The target is a PEGA domain-containing protein from Geothermobacter hydrogeniphilus, possibly just one domain of it: MLVLLLFVAGCGGYYSGTTQKQTVSALQFVGNVDNARVVVDGAEPFSIASIQNYEIAPGKHSIKIYRGDRLLVNRVVFLGNHQTTEVRVP

The starting binder is a 117-residue nanobody, numbered sequentially along its chain: QVQLVESGGGLVQAGGSLRLSCAASGITIAEFSLAWYRQDPGKQRALVARISILGDTTYDDSVKGRFTISRDNAKNTVHLQMNSLKPEDTAVYYCNAYNPNTNEDYWGQGTQVTVSS

A model of the two together, with the target as the first chain:
């Protein structure tokens, strides 16, 4: 009888109470990070020096990177589940 | 068709406050450096306050601590809160939007601010 495998998986400490994490993707900023700030989807700017691996939901995203008011990068990226995409800063 | 439309000017007593607003259409201000200029009769326009694309502010020395520039990219507006007004603040105030990446440069028609003693 093929019953034992289901019971072992369902007992006690086998269910640690872990909440299933939502699917995430990431942007990884590389290159000349000095005095560069990023705007993702029109949100608040952030310094690249403070965040080098930016977790973000899968899907379409607008990425703008500035040094002062000079626009260095203006990209639309499409991220799949668990995808990390590199964004080079000139 | 790009338009910048100022509002909120008028007559106010010295020591009073005004809030100038500038509503933009035909552009998204998120791509622009925004500023307020003043013009006195017979003079060239002078910078009063500027707010960069990323929100950094600069003020003329005569208005520091009294005036505050702000931007609301979601509403496509820029504001100038003018506190502790003095008769010497009397001028026509102009909204300006400048994109340093395209050199687009737009101006409103101005709003009169008059501060009586």
């Amino acid at each position: 009888m093929l019953v034992l495998l289901l019971f072992v998986a369902g007992c006690g400490g086998y269910y640690s109470g872990t909440t299933q994490k939502q699917t995430v993707s990431a942007l990884q900023f590389v290159g000349n990070v000095d005095n560069a700030r990023v705007v993702v989807d029109g949100a608040e700017p952030f310094s690249i020096a403070s965040i080098q691996n930016y977790e973000i939901a899968p899907g379409k995203h607008s990425i703008k990177i500035y040094r002062g008011d000079r626009l260095l990068v203006n990209r639309v990226v499409f991220l799949g589940n668990h995808q990390t995409t590199e964004v080079r800063v000139p | 068709q790009v338009q910048l439309v100022e509002s909120g000017g008028g007559l106010v007593q010295a020591g009073g406050s005004l809030r100038l607003s500038c509503a933009a259409s035909g552009i998204t201000i998120a791509e622009f450096s925004l500023a307020w200029y003043r013009q006195d009769p017979g003079k060239q326009r002078a910078l009063v306050a500027r707010i960069s694309i990323l929100g950094d502010t600069t003020y003329d020395d005569s208005v520091k601590g009294r005036f505050t520039i702000s931007r609301d990219n979601a509403k496509n507006t820029v504001h100038l809160q003018m506190n502790s007004l003095k008769p010497e603040d009397t001028a026509v105030y102009y909204c300006n939007a400048y994109n340093p990446n395209t050199n687009e440069d737009y101006w409103g028609q101005g709003t009169q601010v008059t501060v009586s003693s």

The site comprises target strand residues R37, V39, Y66, R70 and L71, with loop residues P45 and D69. All structures are computed, and every verdict on binding comes from a predicted interface, not a measurement. Swaps are always in the binder.

## Trial 1

The swaps are S to T at position 52 and D to Y at position 56, both in CDR2. S52 grazes target D69, and D56 forms a salt bridge with target R37. The predicted effect on binding is strongly unfavorable. No reliable pose emerges. Tyrosine removes the charge facing R37, a plausible cause, though threonine's extra bulk may also matter.

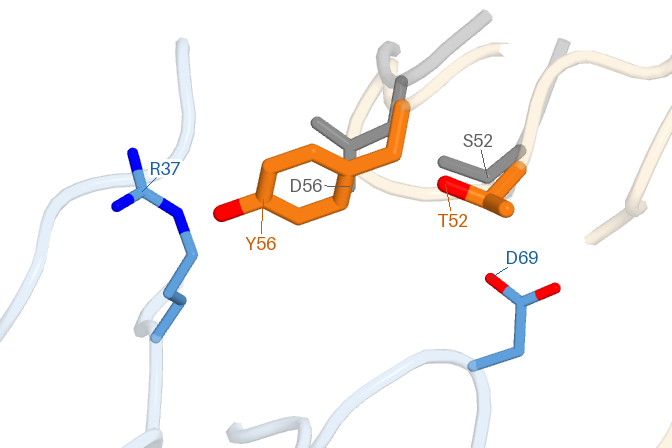
D56Y and S52T with target R37 and D69, showing old side chains in gray, new ones in orange and target residues in blue. Here and below, any dashes link polar atoms that lie close in one sampled model; only those that persist from model to model count as bonds in the text.

## Trial 2

S goes to A at position 52, and N to D at position 103 in CDR3. S52 brushes target D69, while N103 has no steady contact. In this variant, predicted recognition of the target is better, and it becomes the running best. A52 still brushes D69 and D103 makes no lasting contact, so the contacts do not explain the gain.

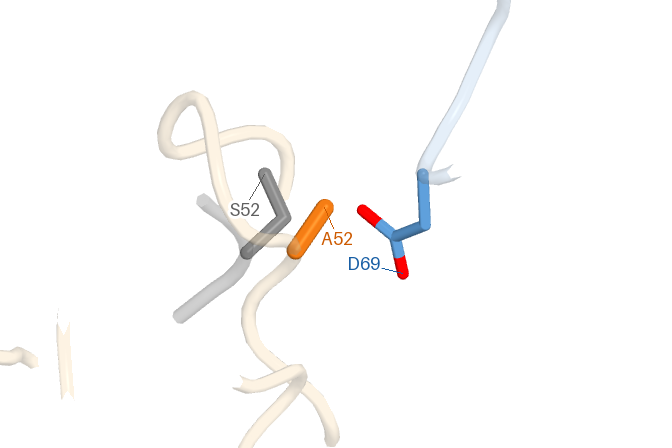
S52A with target D69.

## Trial 3

I goes to F at position 53, and P to N at position 100. I53 packs against target Y66 and D69, with a backbone hydrogen bond to D69, and P100 also rests on D69. With these swaps, the binder is predicted to badly underperform the running best. Its placement becomes uncertain. The phenyl ring may be too large here, or asparagine too polar.

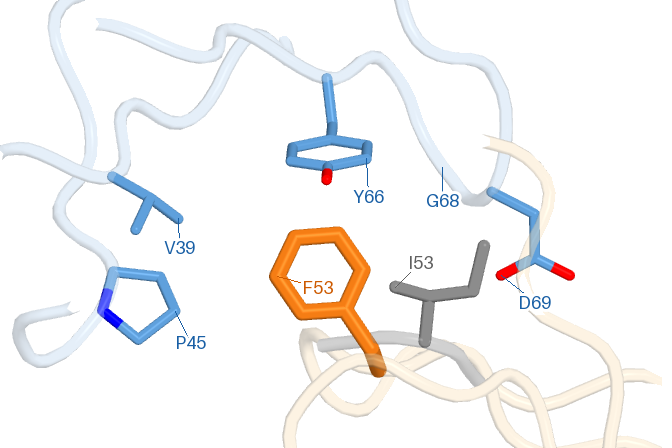
I53F with target P45, Y66 and D69.

## Trial 4

S goes to R at position 33 in CDR1, and I to V at position 53. S33 hydrogen-bonds to target D69, and I53 contacts Y66 and D69. The computed call on binding is favorable, and both swaps carry forward.

R33 lies against D69, while V53 keeps isoleucine's packing and backbone hydrogen bond. Binder N101 loses its hydrogen bond to the D69 backbone. A positive charge near aspartate may help, although no salt bridge appears, or the smaller valine may fit more easily.

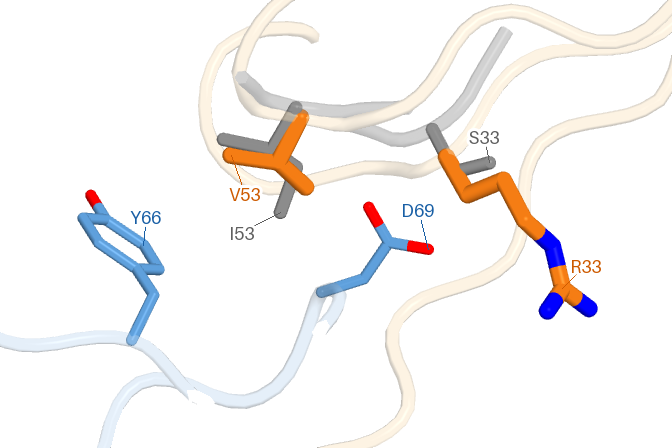
I53V and S33R with target Y66 and D69.

## Trial 5

T goes to D at position 28, and P to A at position 100. T28 has no steady contact, whereas P100 now touches target D69 and R70, with a backbone hydrogen bond to R70. Predicted recognition improves, making this the running best. A100 keeps those contacts, and D28 gains none. Alanine might let the loop relax, but the contacts single out neither swap.

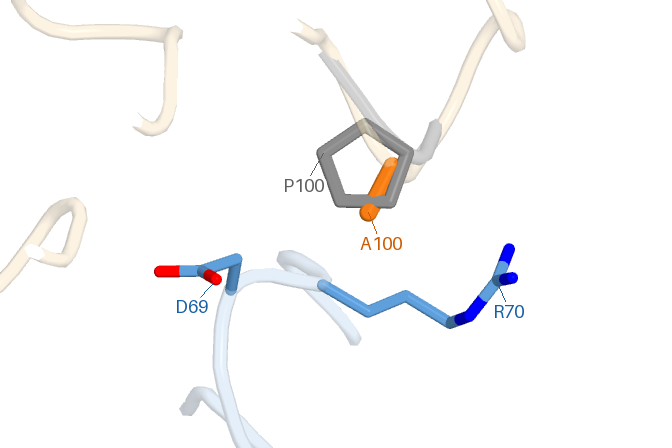
P100A with target D69 and R70.

## Trial 6

R goes back to S at position 33, and A to P at position 52. R33 leans on target D69, which A52 only skims. The binder is predicted to fall far short of the running best. The model cannot place it with confidence. Since S33 and A52 coexisted in an earlier running best, suspicion falls on proline, which may distort CDR2.

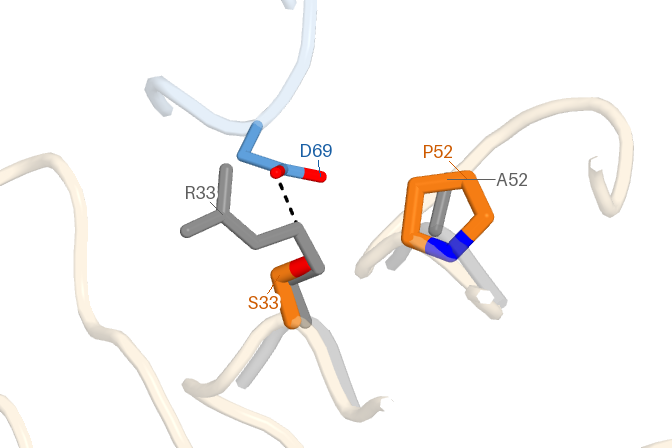
R33S and A52P with target D69.

## Trial 7

R goes to K at position 33, and D to E at position 56. The old residues pack against target D69 and pair with target R37, respectively. The predicted effect on binding is unfavorable. K33 still meets D69, but E56 has no steady contact. Both charges are preserved, so the lost salt bridge suggests that geometry matters: glutamate's extra carbon may misplace the carboxylate.

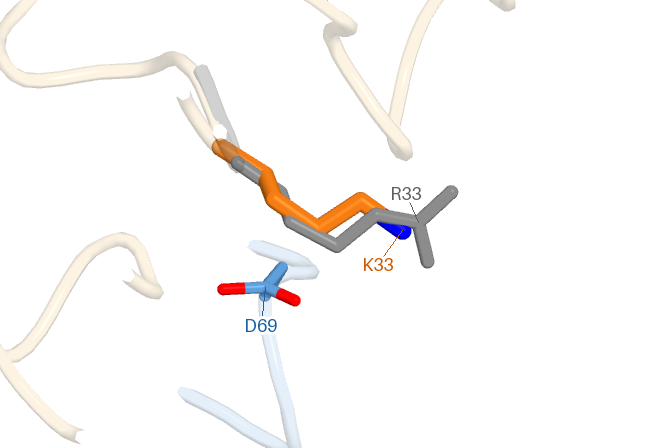
R33K with target D69.

## Trial 8

V goes to L at position 53, and L to F at position 54. V53 contacts target Y66 and D69, while L54 nestles against R37, P45 and Y66. Predicted recognition is much poorer. No dependable pose results. Both replacements are hydrophobic but larger, and may crowd the surface around Y66.

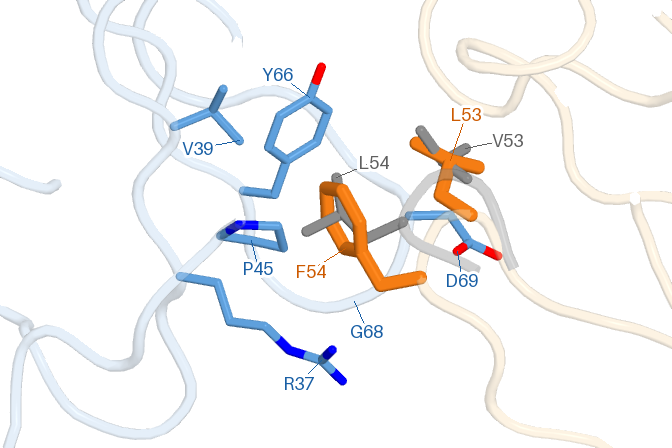
L54F and V53L with target R37, P45, Y66 and D69.

## Trial 9

V goes to I at position 53, and L to I at position 54. Both old residues touch target Y66, with V53 also reaching D69 and L54 reaching R37 and P45. The binder is predicted to underperform the running best by a wide margin.

All these contacts persist, so they do not explain the drop. I53 was present in earlier running bests, hinting that isoleucine's branching near the backbone fits poorly at 54, though that swap is not isolated.

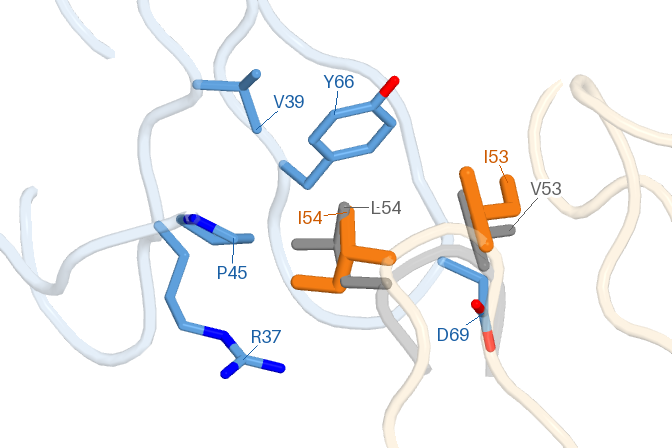
L54I and V53I with target R37, P45, Y66 and D69.

## Trial 10

L goes to M at position 54, and N to G at position 101. L54 sits against target R37, P45 and Y66. N101 packs against target R70 and L71 and hydrogen-bonds to the L71 backbone. The computed call is strongly unfavorable. The binding mode is unresolved. Glycine removes the amide side chain, and flexible methionine may replace leucine poorly.

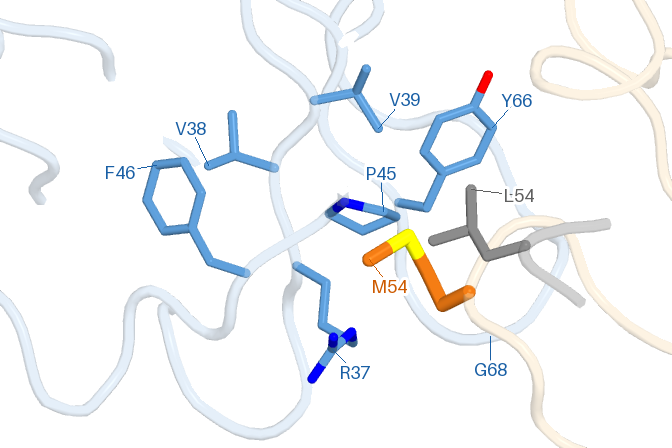
L54M with target R37, P45 and Y66.

## Trial 11

L goes to W at position 54, and D to W at position 56. Both old residues engage target R37, L54 by packing and D56 through its salt bridge. Recognition is predicted to be far poorer. No trustworthy arrangement appears. Two indole rings probably overfill this space, and neither supplies a negative charge.

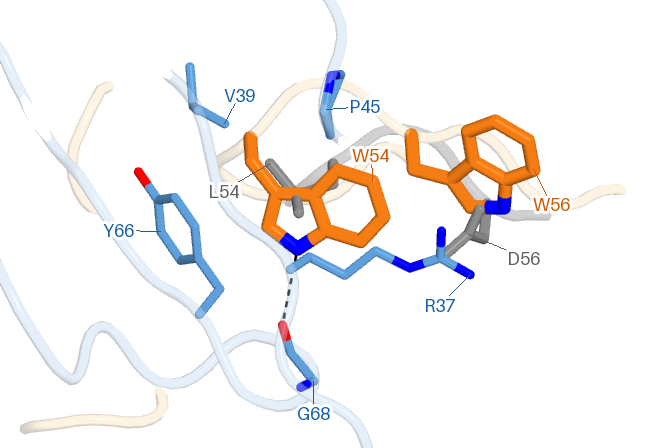
L54W and D56W with target R37, P45 and Y66.

## Trial 12

L goes to M at position 54, and N to V at position 101. L54 contacts target R37, P45 and Y66, while N101 holds R70 and L71. The binder is predicted to trail the running best badly. Its pose is uncertain. Valine, like glycine, offers no side-chain hydrogen bond, but M54 accompanies both and could account for both losses.

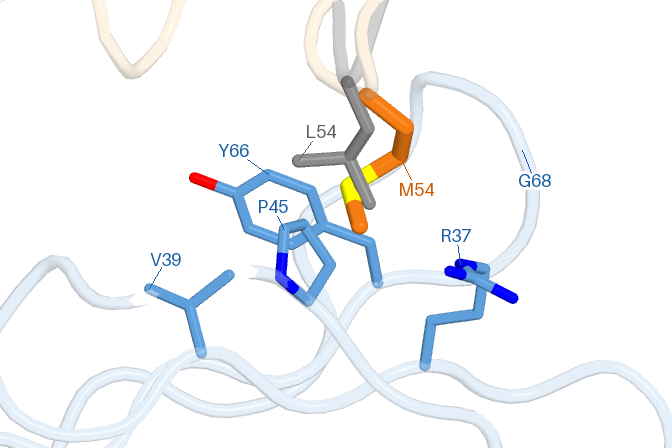
L54M with target R37, P45 and Y66.

## Trial 13

A goes to T at position 52, and L to W at position 54. A52 lightly touches target D69, and L54 rests on R37, P45 and Y66. The predicted effect is strongly unfavorable. The binder finds no convincing position. Either enlargement could crowd CDR2, and each has already appeared in a losing pair.

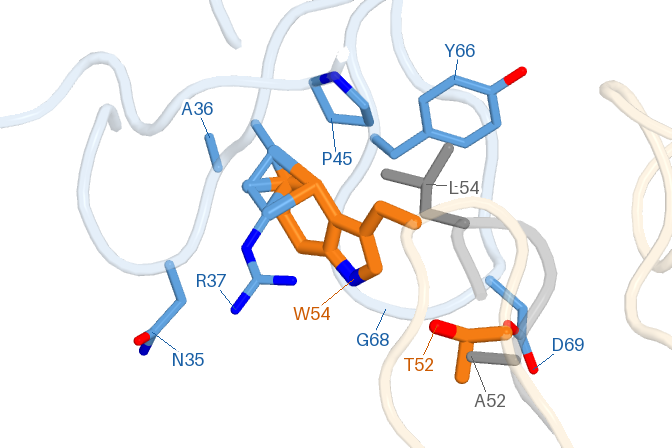
L54W and A52T with target R37, P45, Y66 and D69.

## Trial 14

V goes to L at position 53, and D to Y at position 56. V53 meets target Y66 and D69, and D56 pairs with R37. Predicted recognition is much worse. The complex cannot be modelled reliably. Losing the acid is again a likely contributor, and leucine may be the wrong shape at 53.

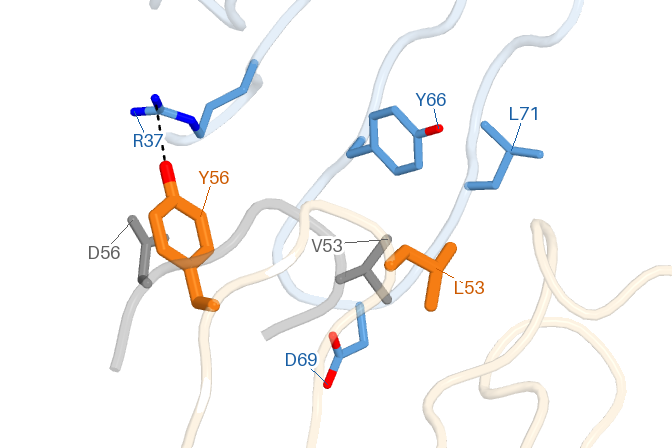
V53L and D56Y with target R37, Y66 and D69.

## Trial 15

R goes to Y at position 33, and L to P at position 54. R33 contacts target D69, while L54 spans R37, P45 and Y66. The binder is expected to rank far below the running best. No firm pose emerges. Proline shortens the side chain and constrains the backbone, while tyrosine removes a positive charge near D69, and either could hurt.

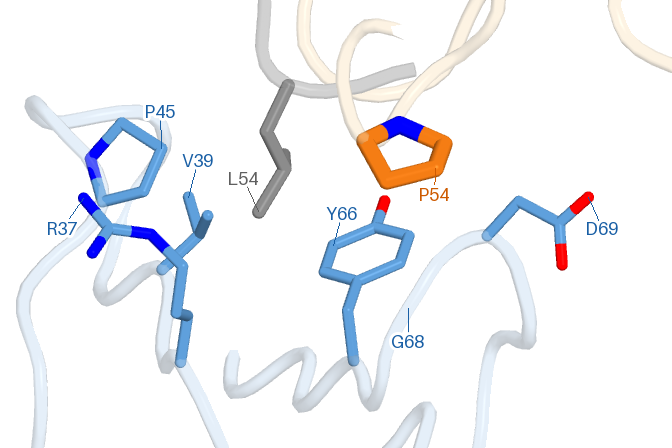
L54P with target R37, P45 and Y66.

## Trial 16

F goes to Y at position 32, and A to G at position 52. F32 has no steady target contact, and A52 grazes target D69. The computed call on binding is neutral, so the running best stays. Y32 makes no lasting contact and G52 still grazes D69, suggesting that alanine's methyl group contributes little directly.

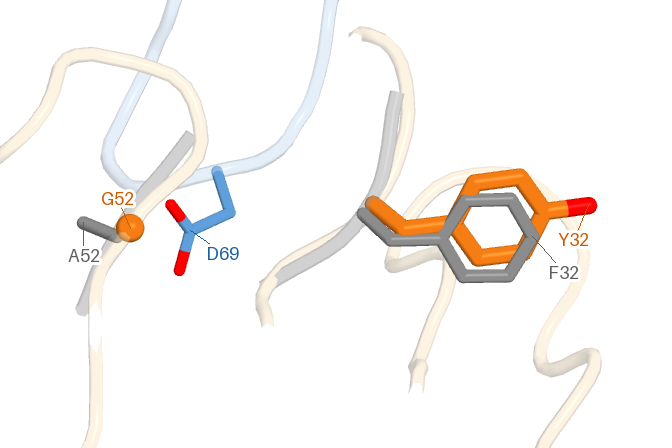
A52G and F32Y with target D69.

## Trial 17

A goes to S at position 52, and L to P at position 54. A52 skims target D69, and L54 lies against R37, P45 and Y66. Predicted recognition is far poorer. The pose is again unreliable. The starting design accommodates S52, so proline at 54 is the likelier cause.

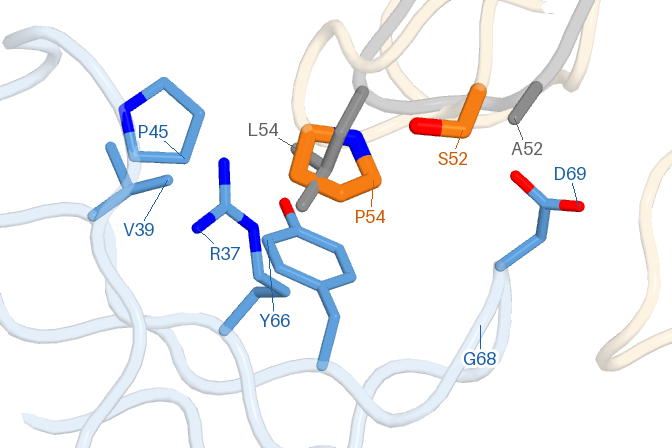
L54P and A52S with target R37, P45, Y66 and D69.

## The resulting design

The overall best comes from trial 5: QVQLVESGGGLVQAGGSLRLSCAASGIDIAEFRLAWYRQDPGKQRALVARIAVLGDTTYDDSVKGRFTISRDNAKNTVHLQMNSLKPEDTAVYYCNAYNANTDEDYWGQGTQVTVSS

It carries D28, R33, A52, V53, A100 and D103. Its predicted binding is far better than the start's, though the modelled interface is only moderately confident.

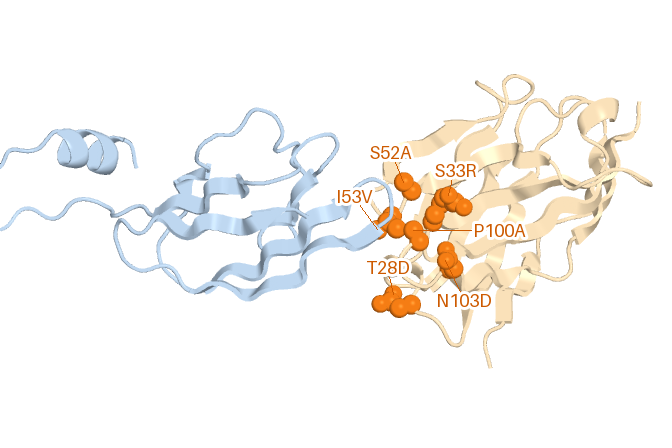
The final complex, with the target pale blue, the binder pale orange and side chains that differ from the start as orange spheres.

## What this target wants

The predictions favor a closely fitted CDR2: a small residue at binder position 52, valine at 53 against target Y66 and D69, leucine at 54 against R37, P45 and Y66, and aspartate at 56 to pair with R37. Every variant replacing L54 or D56 is predicted to bind worse.

Elsewhere, the favored design has arginine at 33 beside target D69, alanine at 100 with its backbone bonded to R70, and asparagine at 101 bonded to the L71 backbone. D28 and D103 make no steady contact, and their value is unclear.

The predictions argue against aromatic residues at 53, 54 or 56, proline at 52 or 54, and giving up the amide at 101. Even conservative changes, such as isoleucine at 54 or glutamate at 56, appear risky. Because all swaps come in pairs, each single-position preference remains an inference.